# Tuning a minibinder against a single-stranded DNA-binding protein

The target is single-stranded DNA-binding protein from Streptomyces zhihengii.

Target sequence: MNDTLVTVVGNVATNVEYRDTAAGGMARFRFAVQSRRWDRTSGNWTDGPTSFYTVFAWRSLAANLAASVSVGEPLVVHGRLKVREEDGDGRRRTYVDIDALAAGHDLTRGTAAFRRAPRPEAQVSARQESADGAEQGDPGVGASSPQPRCNAKS

Starting binder sequence: SYAFRQFRRLLRDIQQNIERQGMDIDELARLYASMKVHQYLDEVTEAEEQAFAAALRQALENPDGFTEESFERLPPEALRVIERVFRRMQ

All structures and outcomes here are computed by a model rather than measured, so real binding may differ.

## Round 1: Asn17→Ser + Tyr32→Asn

Binder Asn17 hydrogen-bonds to the backbone of target Thr50, while binder Tyr32 rests against Thr50 and Phe52. If you try Asn17→Ser + Tyr32→Asn, what would you anticipate for binding?

Prediction: Essentially no change, so the starting design remains the incumbent. Ser17 only grazes target Thr50, and Asn32 keeps just the Phe52 contact. A new salt bridge between binder Asp13 and target Arg37 may offset the losses.

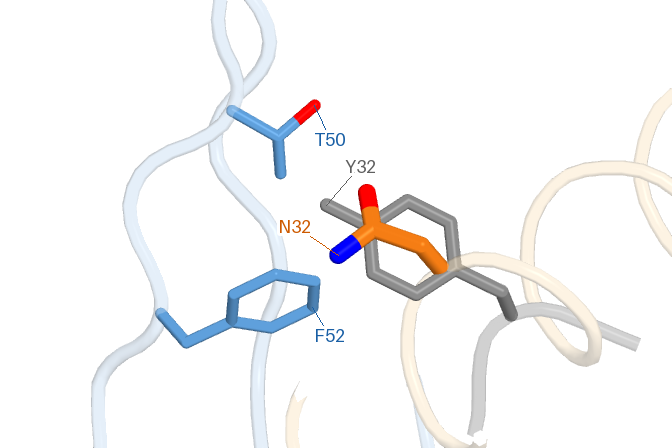
Tyr32→Asn, with the old side chain gray, the new one orange, and target Thr50 and Phe52 blue. Dashes in these pictures mark polar contacts in a single prediction; the text counts only contacts that most of the models share.

## Round 2: Gly22→Glu

Gly22, in a binder loop, hydrogen-bonds through its backbone to target Arg93. Can you predict the consequence of Gly22→Glu for target engagement?

Prediction: Probably weaker engagement, and the swap is dropped. Glu22 forms a salt bridge with target Arg93 but sits near the similarly charged Asp89. The binder shifts, and its Gln21 loses a backbone hydrogen bond to target Thr94. Repulsion or lost glycine flexibility could be responsible.

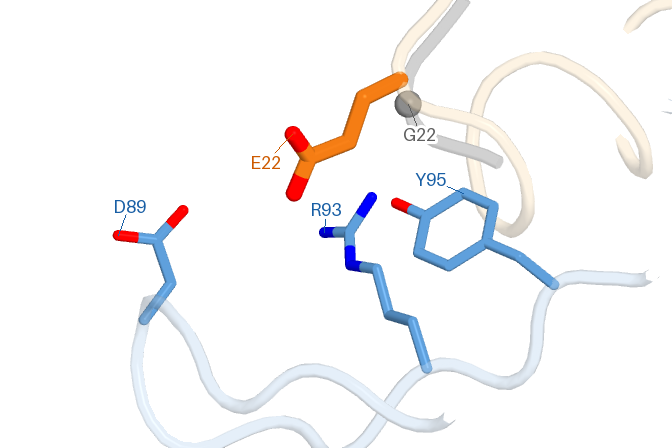
Gly22→Glu near target Asp89, Arg93 and Tyr95, with the old binder overlaid on the new pose.

## Round 3: Ala29→Ile

Ala29, in the binder's second helix, has no lasting contact with the target. Do you think Ala29→Ile leaves the target bound more firmly?

Prediction: Yes, more firmly in the model, making this the incumbent. Ile29 has no lasting contact either, but binder Glu27 gains a salt bridge to target Arg93, and binder Met35 and Gln39 engage target Asn11. The effect seems indirect, perhaps through better packing within the binder.

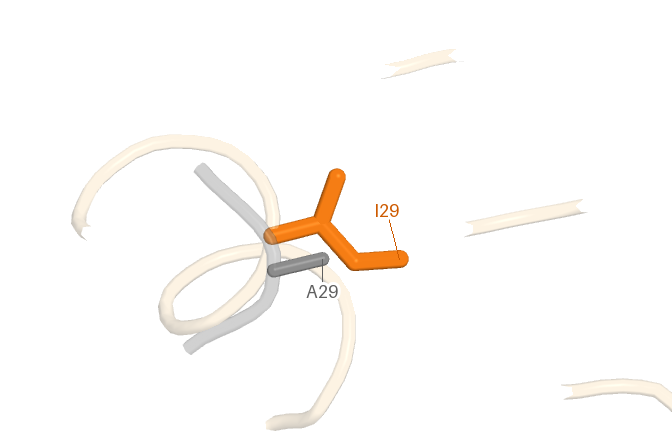
Ala29→Ile, with no target residue near enough to draw.

## Round 4: Met35→Leu + Gln39→Lys

Further along that helix, Met35 touches target Asn11, Ala13 and Ala32. Binder Gln39 hydrogen-bonds to Asn11 and touches target Gly72. With Met35→Leu + Gln39→Lys, would the binder hold on more firmly?

Prediction: Yes, a firmer hold is expected, and both swaps carry forward. Leu35 lies against target Ala32, and Lys39 against target Asn11. These sparser contacts do not explain the gain, and neither swap can be credited alone.

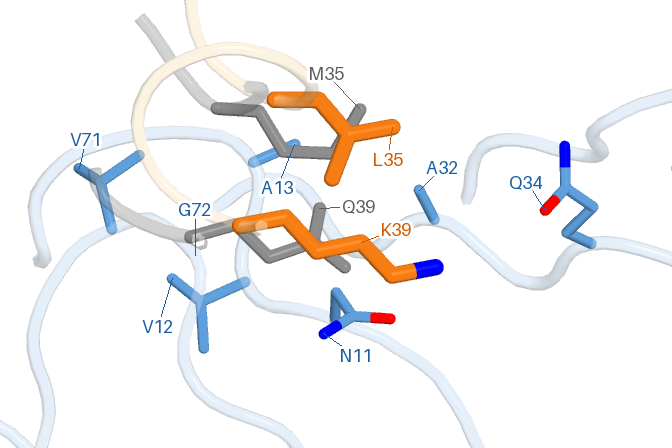
Met35→Leu + Gln39→Lys among target residues including Asn11, Ala13, Ala32 and Gly72.

## Round 5: Arg9→His

Arg9, in the binder's first helix, forms a salt bridge with target Asp39. What would you anticipate for binding from Arg9→His?

Prediction: Essentially no change, so the incumbent stays. His9 leans on target Arg37, and that packing may roughly repay the lost charge pair.

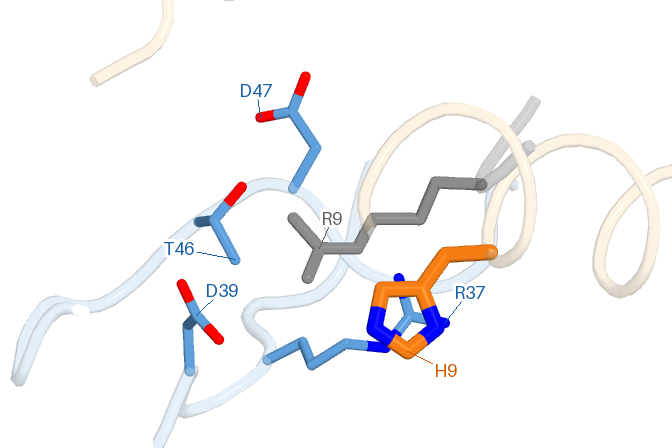
Arg9→His beside target Arg37, Asp39, Thr46 and Asp47.

## Round 6: Asp13→Asn

In the incumbent's first helix, Asp13 only brushes target Gly48, Pro49 and Thr50. What does Asp13→Asn do to engagement?

Prediction: Probably weakens it, and Asp13 is retained. Asn13 hydrogen-bonds to the backbone of target Asp47 and Gly48. However, binder Gln21 loses its backbone bond to target Thr94, and binder Glu27 its bridge to target Arg93. Those losses may outweigh the local gains.

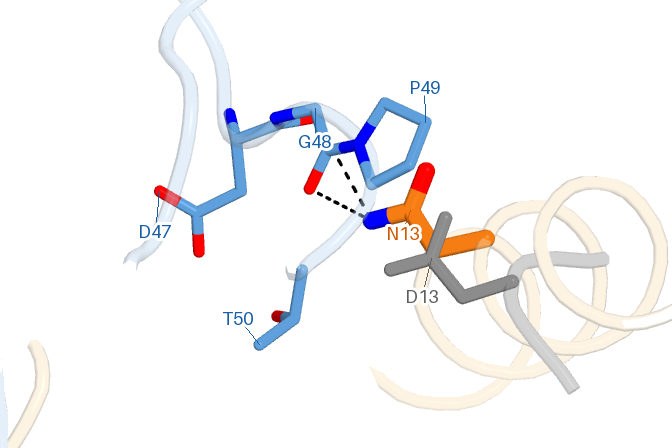
Asp13→Asn beside target Asp47, Gly48, Pro49 and Thr50.

## Round 7: Leu31→Tyr

Leu31, in the binder's second helix, nestles against target Ala13, Arg30 and Phe52. Does Leu31→Tyr leave the target bound more firmly than the incumbent does?

Prediction: No, far less firmly in the model, so Leu31 stays. Tyr31 touches target Thr14 instead, and binder Glu27 loses its salt bridges to target Arg30 and Arg93. A ring tipped with a polar hydroxyl may fit this largely nonpolar patch poorly.

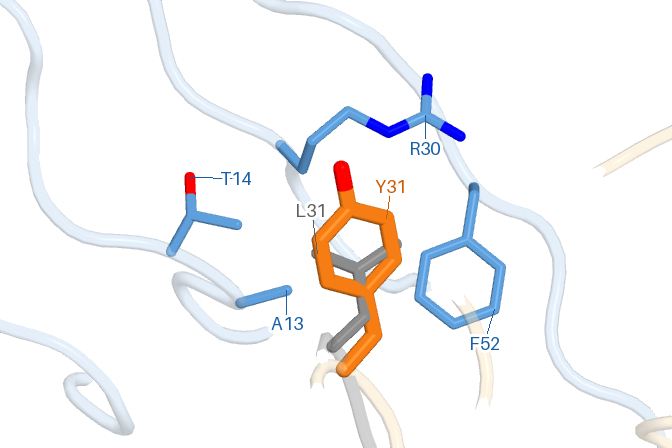
Leu31→Tyr with target Ala13, Thr14, Arg30 and Phe52.

## Round 8: Arg9→Phe

Binder Arg9 still pairs with target Asp39. With Arg9→Phe, would the binder hold the target more firmly?

Prediction: Yes, a firmer hold is expected, and this becomes the incumbent. Phe9 spreads over target Arg37, Gly48 and Pro49. Binder Tyr2, Gln6 and Gly22 gain hydrogen bonds to target Thr46, Arg37 and Arg91, respectively. A nonpolar ring plausibly covers this surface better than charged arginine or the smaller, more polar histidine.

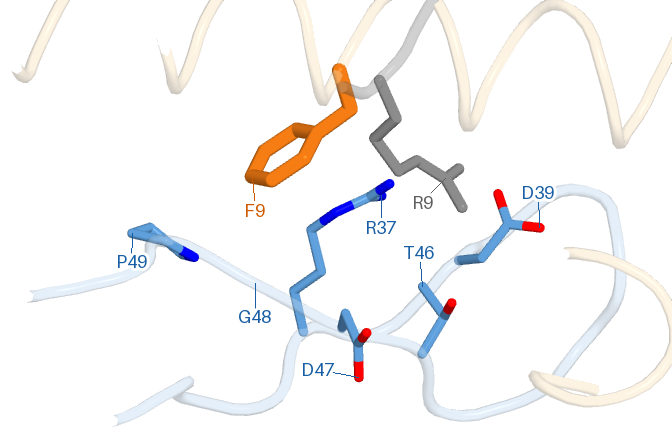
Arg9→Phe among target residues including Arg37, Asp39, Gly48 and Pro49.

## Round 9: Met23→Phe + Glu27→Gln

Met23, in the binder's loop, touches target Phe52 and makes a backbone hydrogen bond to target Arg91. Binder Glu27, in the second helix, pairs with target Arg30 and Arg93. If you try Met23→Phe + Glu27→Gln, what happens to binding?

Prediction: A decline, and neither swap is kept. Phe23 contacts target Thr14, Arg30 and Phe52, while Gln27 merely skims Thr14. Losing the salt bridges is a likely cost, though the bulkier ring may also disturb the loop.

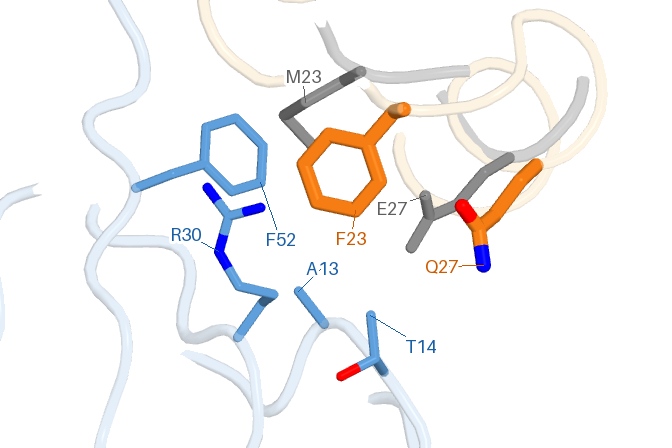
Met23→Phe + Glu27→Gln near target Ala13, Thr14, Arg30 and Phe52, with the old binder overlaid on the new pose.

## Round 10: Lys39→Met

Binder Lys39 now touches the target's Asn11, hydrogen-bonds to its Gln34 and pairs with its Asp47, but lies near its positive Arg109. How would Lys39→Met affect engagement?

Prediction: Probably no change, so the incumbent stands. Met39 settles against target Asn11 and Gly72. This packing, with relief from repulsion, may balance the lost polar contacts.

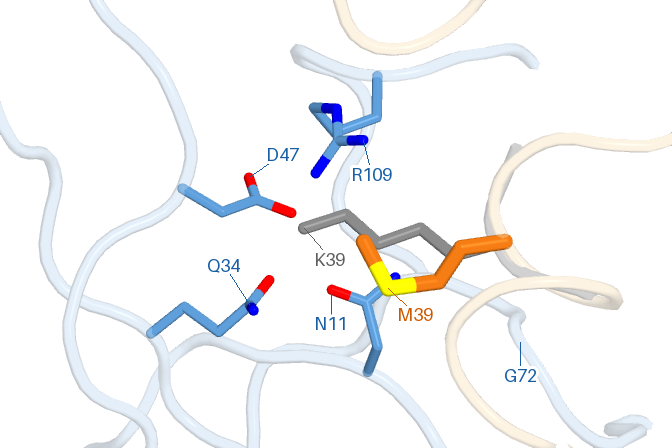
Lys39→Met with target Asn11, Gln34, Asp47, Gly72 and Arg109.

## Round 11: Leu28→Phe

Leu28, in the binder's second helix, sits against target Phe52. Would you say Leu28→Phe leaves the target bound more firmly?

Prediction: No, less firmly in the model, and the swap is discarded. Phe28 still meets target Phe52, but binder Met23 no longer does, suggesting that the larger ring crowds out its neighbor.

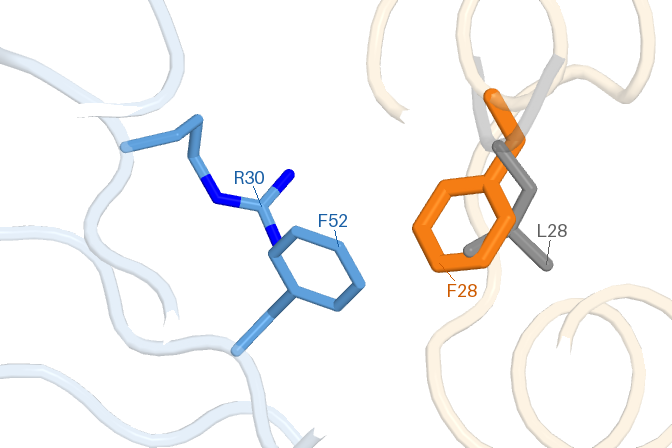
Leu28→Phe beside target Arg30 and Phe52.

## Round 12: Tyr2→Thr + Asp13→Tyr

In the binder's first helix, Tyr2 touches target Ser42 and hydrogen-bonds to target Thr46. Binder Asp13 now touches target Pro49 and hydrogen-bonds to target Thr50. With Tyr2→Thr + Asp13→Tyr, would the hold be firmer?

Prediction: No, it is expected to be about as firm, and the incumbent remains. Thr2 makes no stable contact. Tyr13 hydrogen-bonds to target Arg37 and covers target Gly48 and Pro49, which binder Phe9 gives up, so one ring may simply replace another.

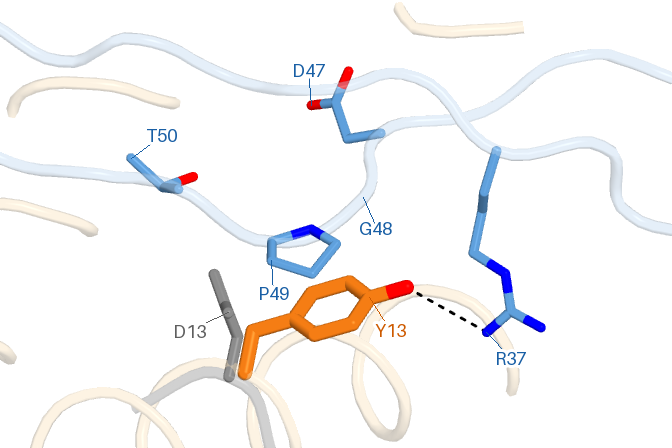
Asp13→Tyr with target Arg37, Asp47, Gly48, Pro49 and Thr50.

## Round 13: Gln6→Asn

Gln6, in the binder's first helix, hydrogen-bonds to target Arg37. What outcome for binding would you anticipate from Gln6→Asn?

Prediction: Essentially no change, so Gln6 stays. The shorter amide keeps the bond to target Arg37 and also reaches target Thr46. Binder Gly22 loses its bond to target Arg91, perhaps evening out the trade.

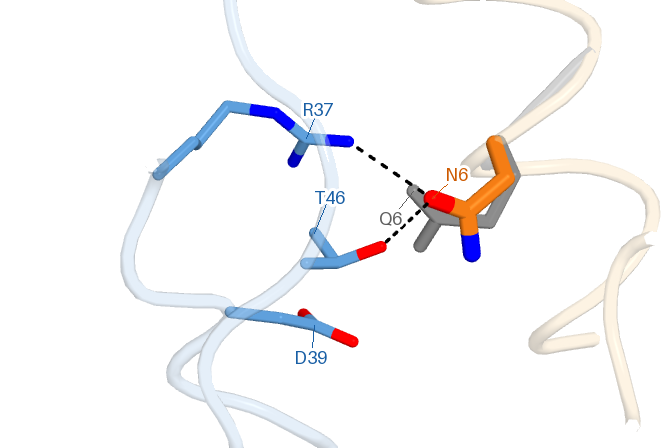
Gln6→Asn beside target Arg37, Asp39 and Thr46.

## Round 14: Lys36→Asp + Lys39→Leu

Lys36 and Lys39, in the binder's second helix, both pair with target Asp47, and Lys39 also contacts target Asn11 and Gln34. What is the consequence of Lys36→Asp + Lys39→Leu for engagement?

Prediction: Probably far weaker engagement, and both swaps are dropped. Asp36 has no lasting contact, Leu39 hardly reaches the target, and binder Tyr2 and Arg5 lose contacts too. Since uncharged Met39 is tolerated, reversing the charge near target Asp47 is the likelier cause, although that swap is not tested alone.

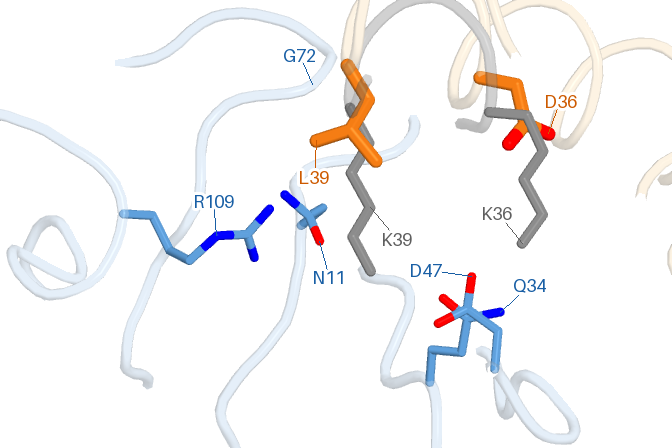
Lys36→Asp + Lys39→Leu with target Asn11, Gln34, Asp47, Gly72 and Arg109.

## Round 15: Leu31→Phe + Lys39→Arg

Binder Leu31 contacts target Ala13, Arg30 and Phe52, and binder Lys39 contacts target Asn11, Gln34 and Asp47. Does Leu31→Phe + Lys39→Arg leave the target bound more firmly?

Prediction: No, about as firmly in the model, so the incumbent is kept. The binder shifts, placing Phe31 against target Asn11, Val12, Ala13, Ala32 and Phe52. Arg39 leaves target Asp47 and lies against the positive target Arg109. Broader packing may compensate for the poorer charge pairing.

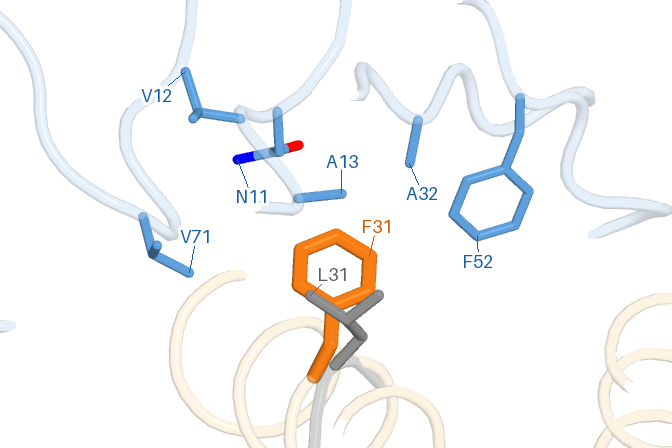
Leu31→Phe near target Asn11, Val12, Ala13, Ala32 and Phe52, with the old binder overlaid on the new pose.

## What this target wants from a binder

The best design comes from round 8 and carries Arg9→Phe + Ala29→Ile + Met35→Leu + Gln39→Lys. It is predicted to bind far better than the start, with a confidently modelled interface.

Final binder sequence: SYAFRQFRFLLRDIQQNIERQGMDIDELIRLYASLKVHKYLDEVTEAEEQAFAAALRQALENPDGFTEESFERLPPEALRVIERVFRRMQ

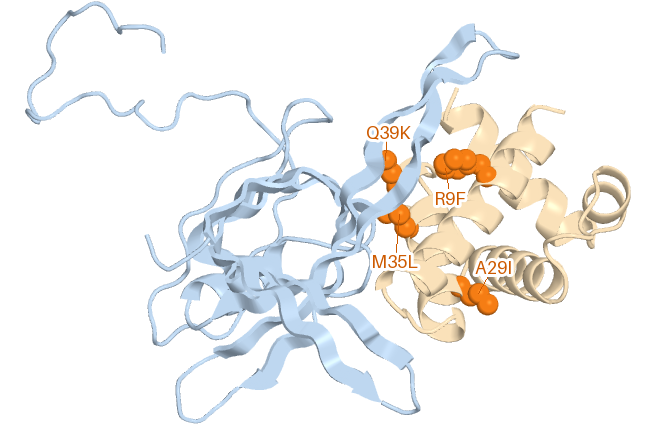
The final complex, with the target pale blue, the binder pale orange and the changed side chains as orange spheres.

The predictions favor a nonpolar center, with binder Met23, Leu28, Leu31 and Tyr32 gathered around target Phe52. They also favor phenylalanine at binder position 9, over target Arg37, Gly48 and Pro49, and isoleucine at 29, which seems to act indirectly. Leu35 and Lys39 help as a pair, though methionine does about as well at 39.

Around that center, the favored design matches charges, with binder Glu27 facing target Arg30 and Arg93, and binder Lys36 facing target Asp47. It also keeps backbone hydrogen bonds from binder residues 21 to 23 to target Thr94 and Arg91.

In the binder, the predictions argue against Asn13, Glu22, Phe28 and the combination of Phe23 with Gln27, and most strongly against Tyr31 and the combination of Asp36 with Leu39.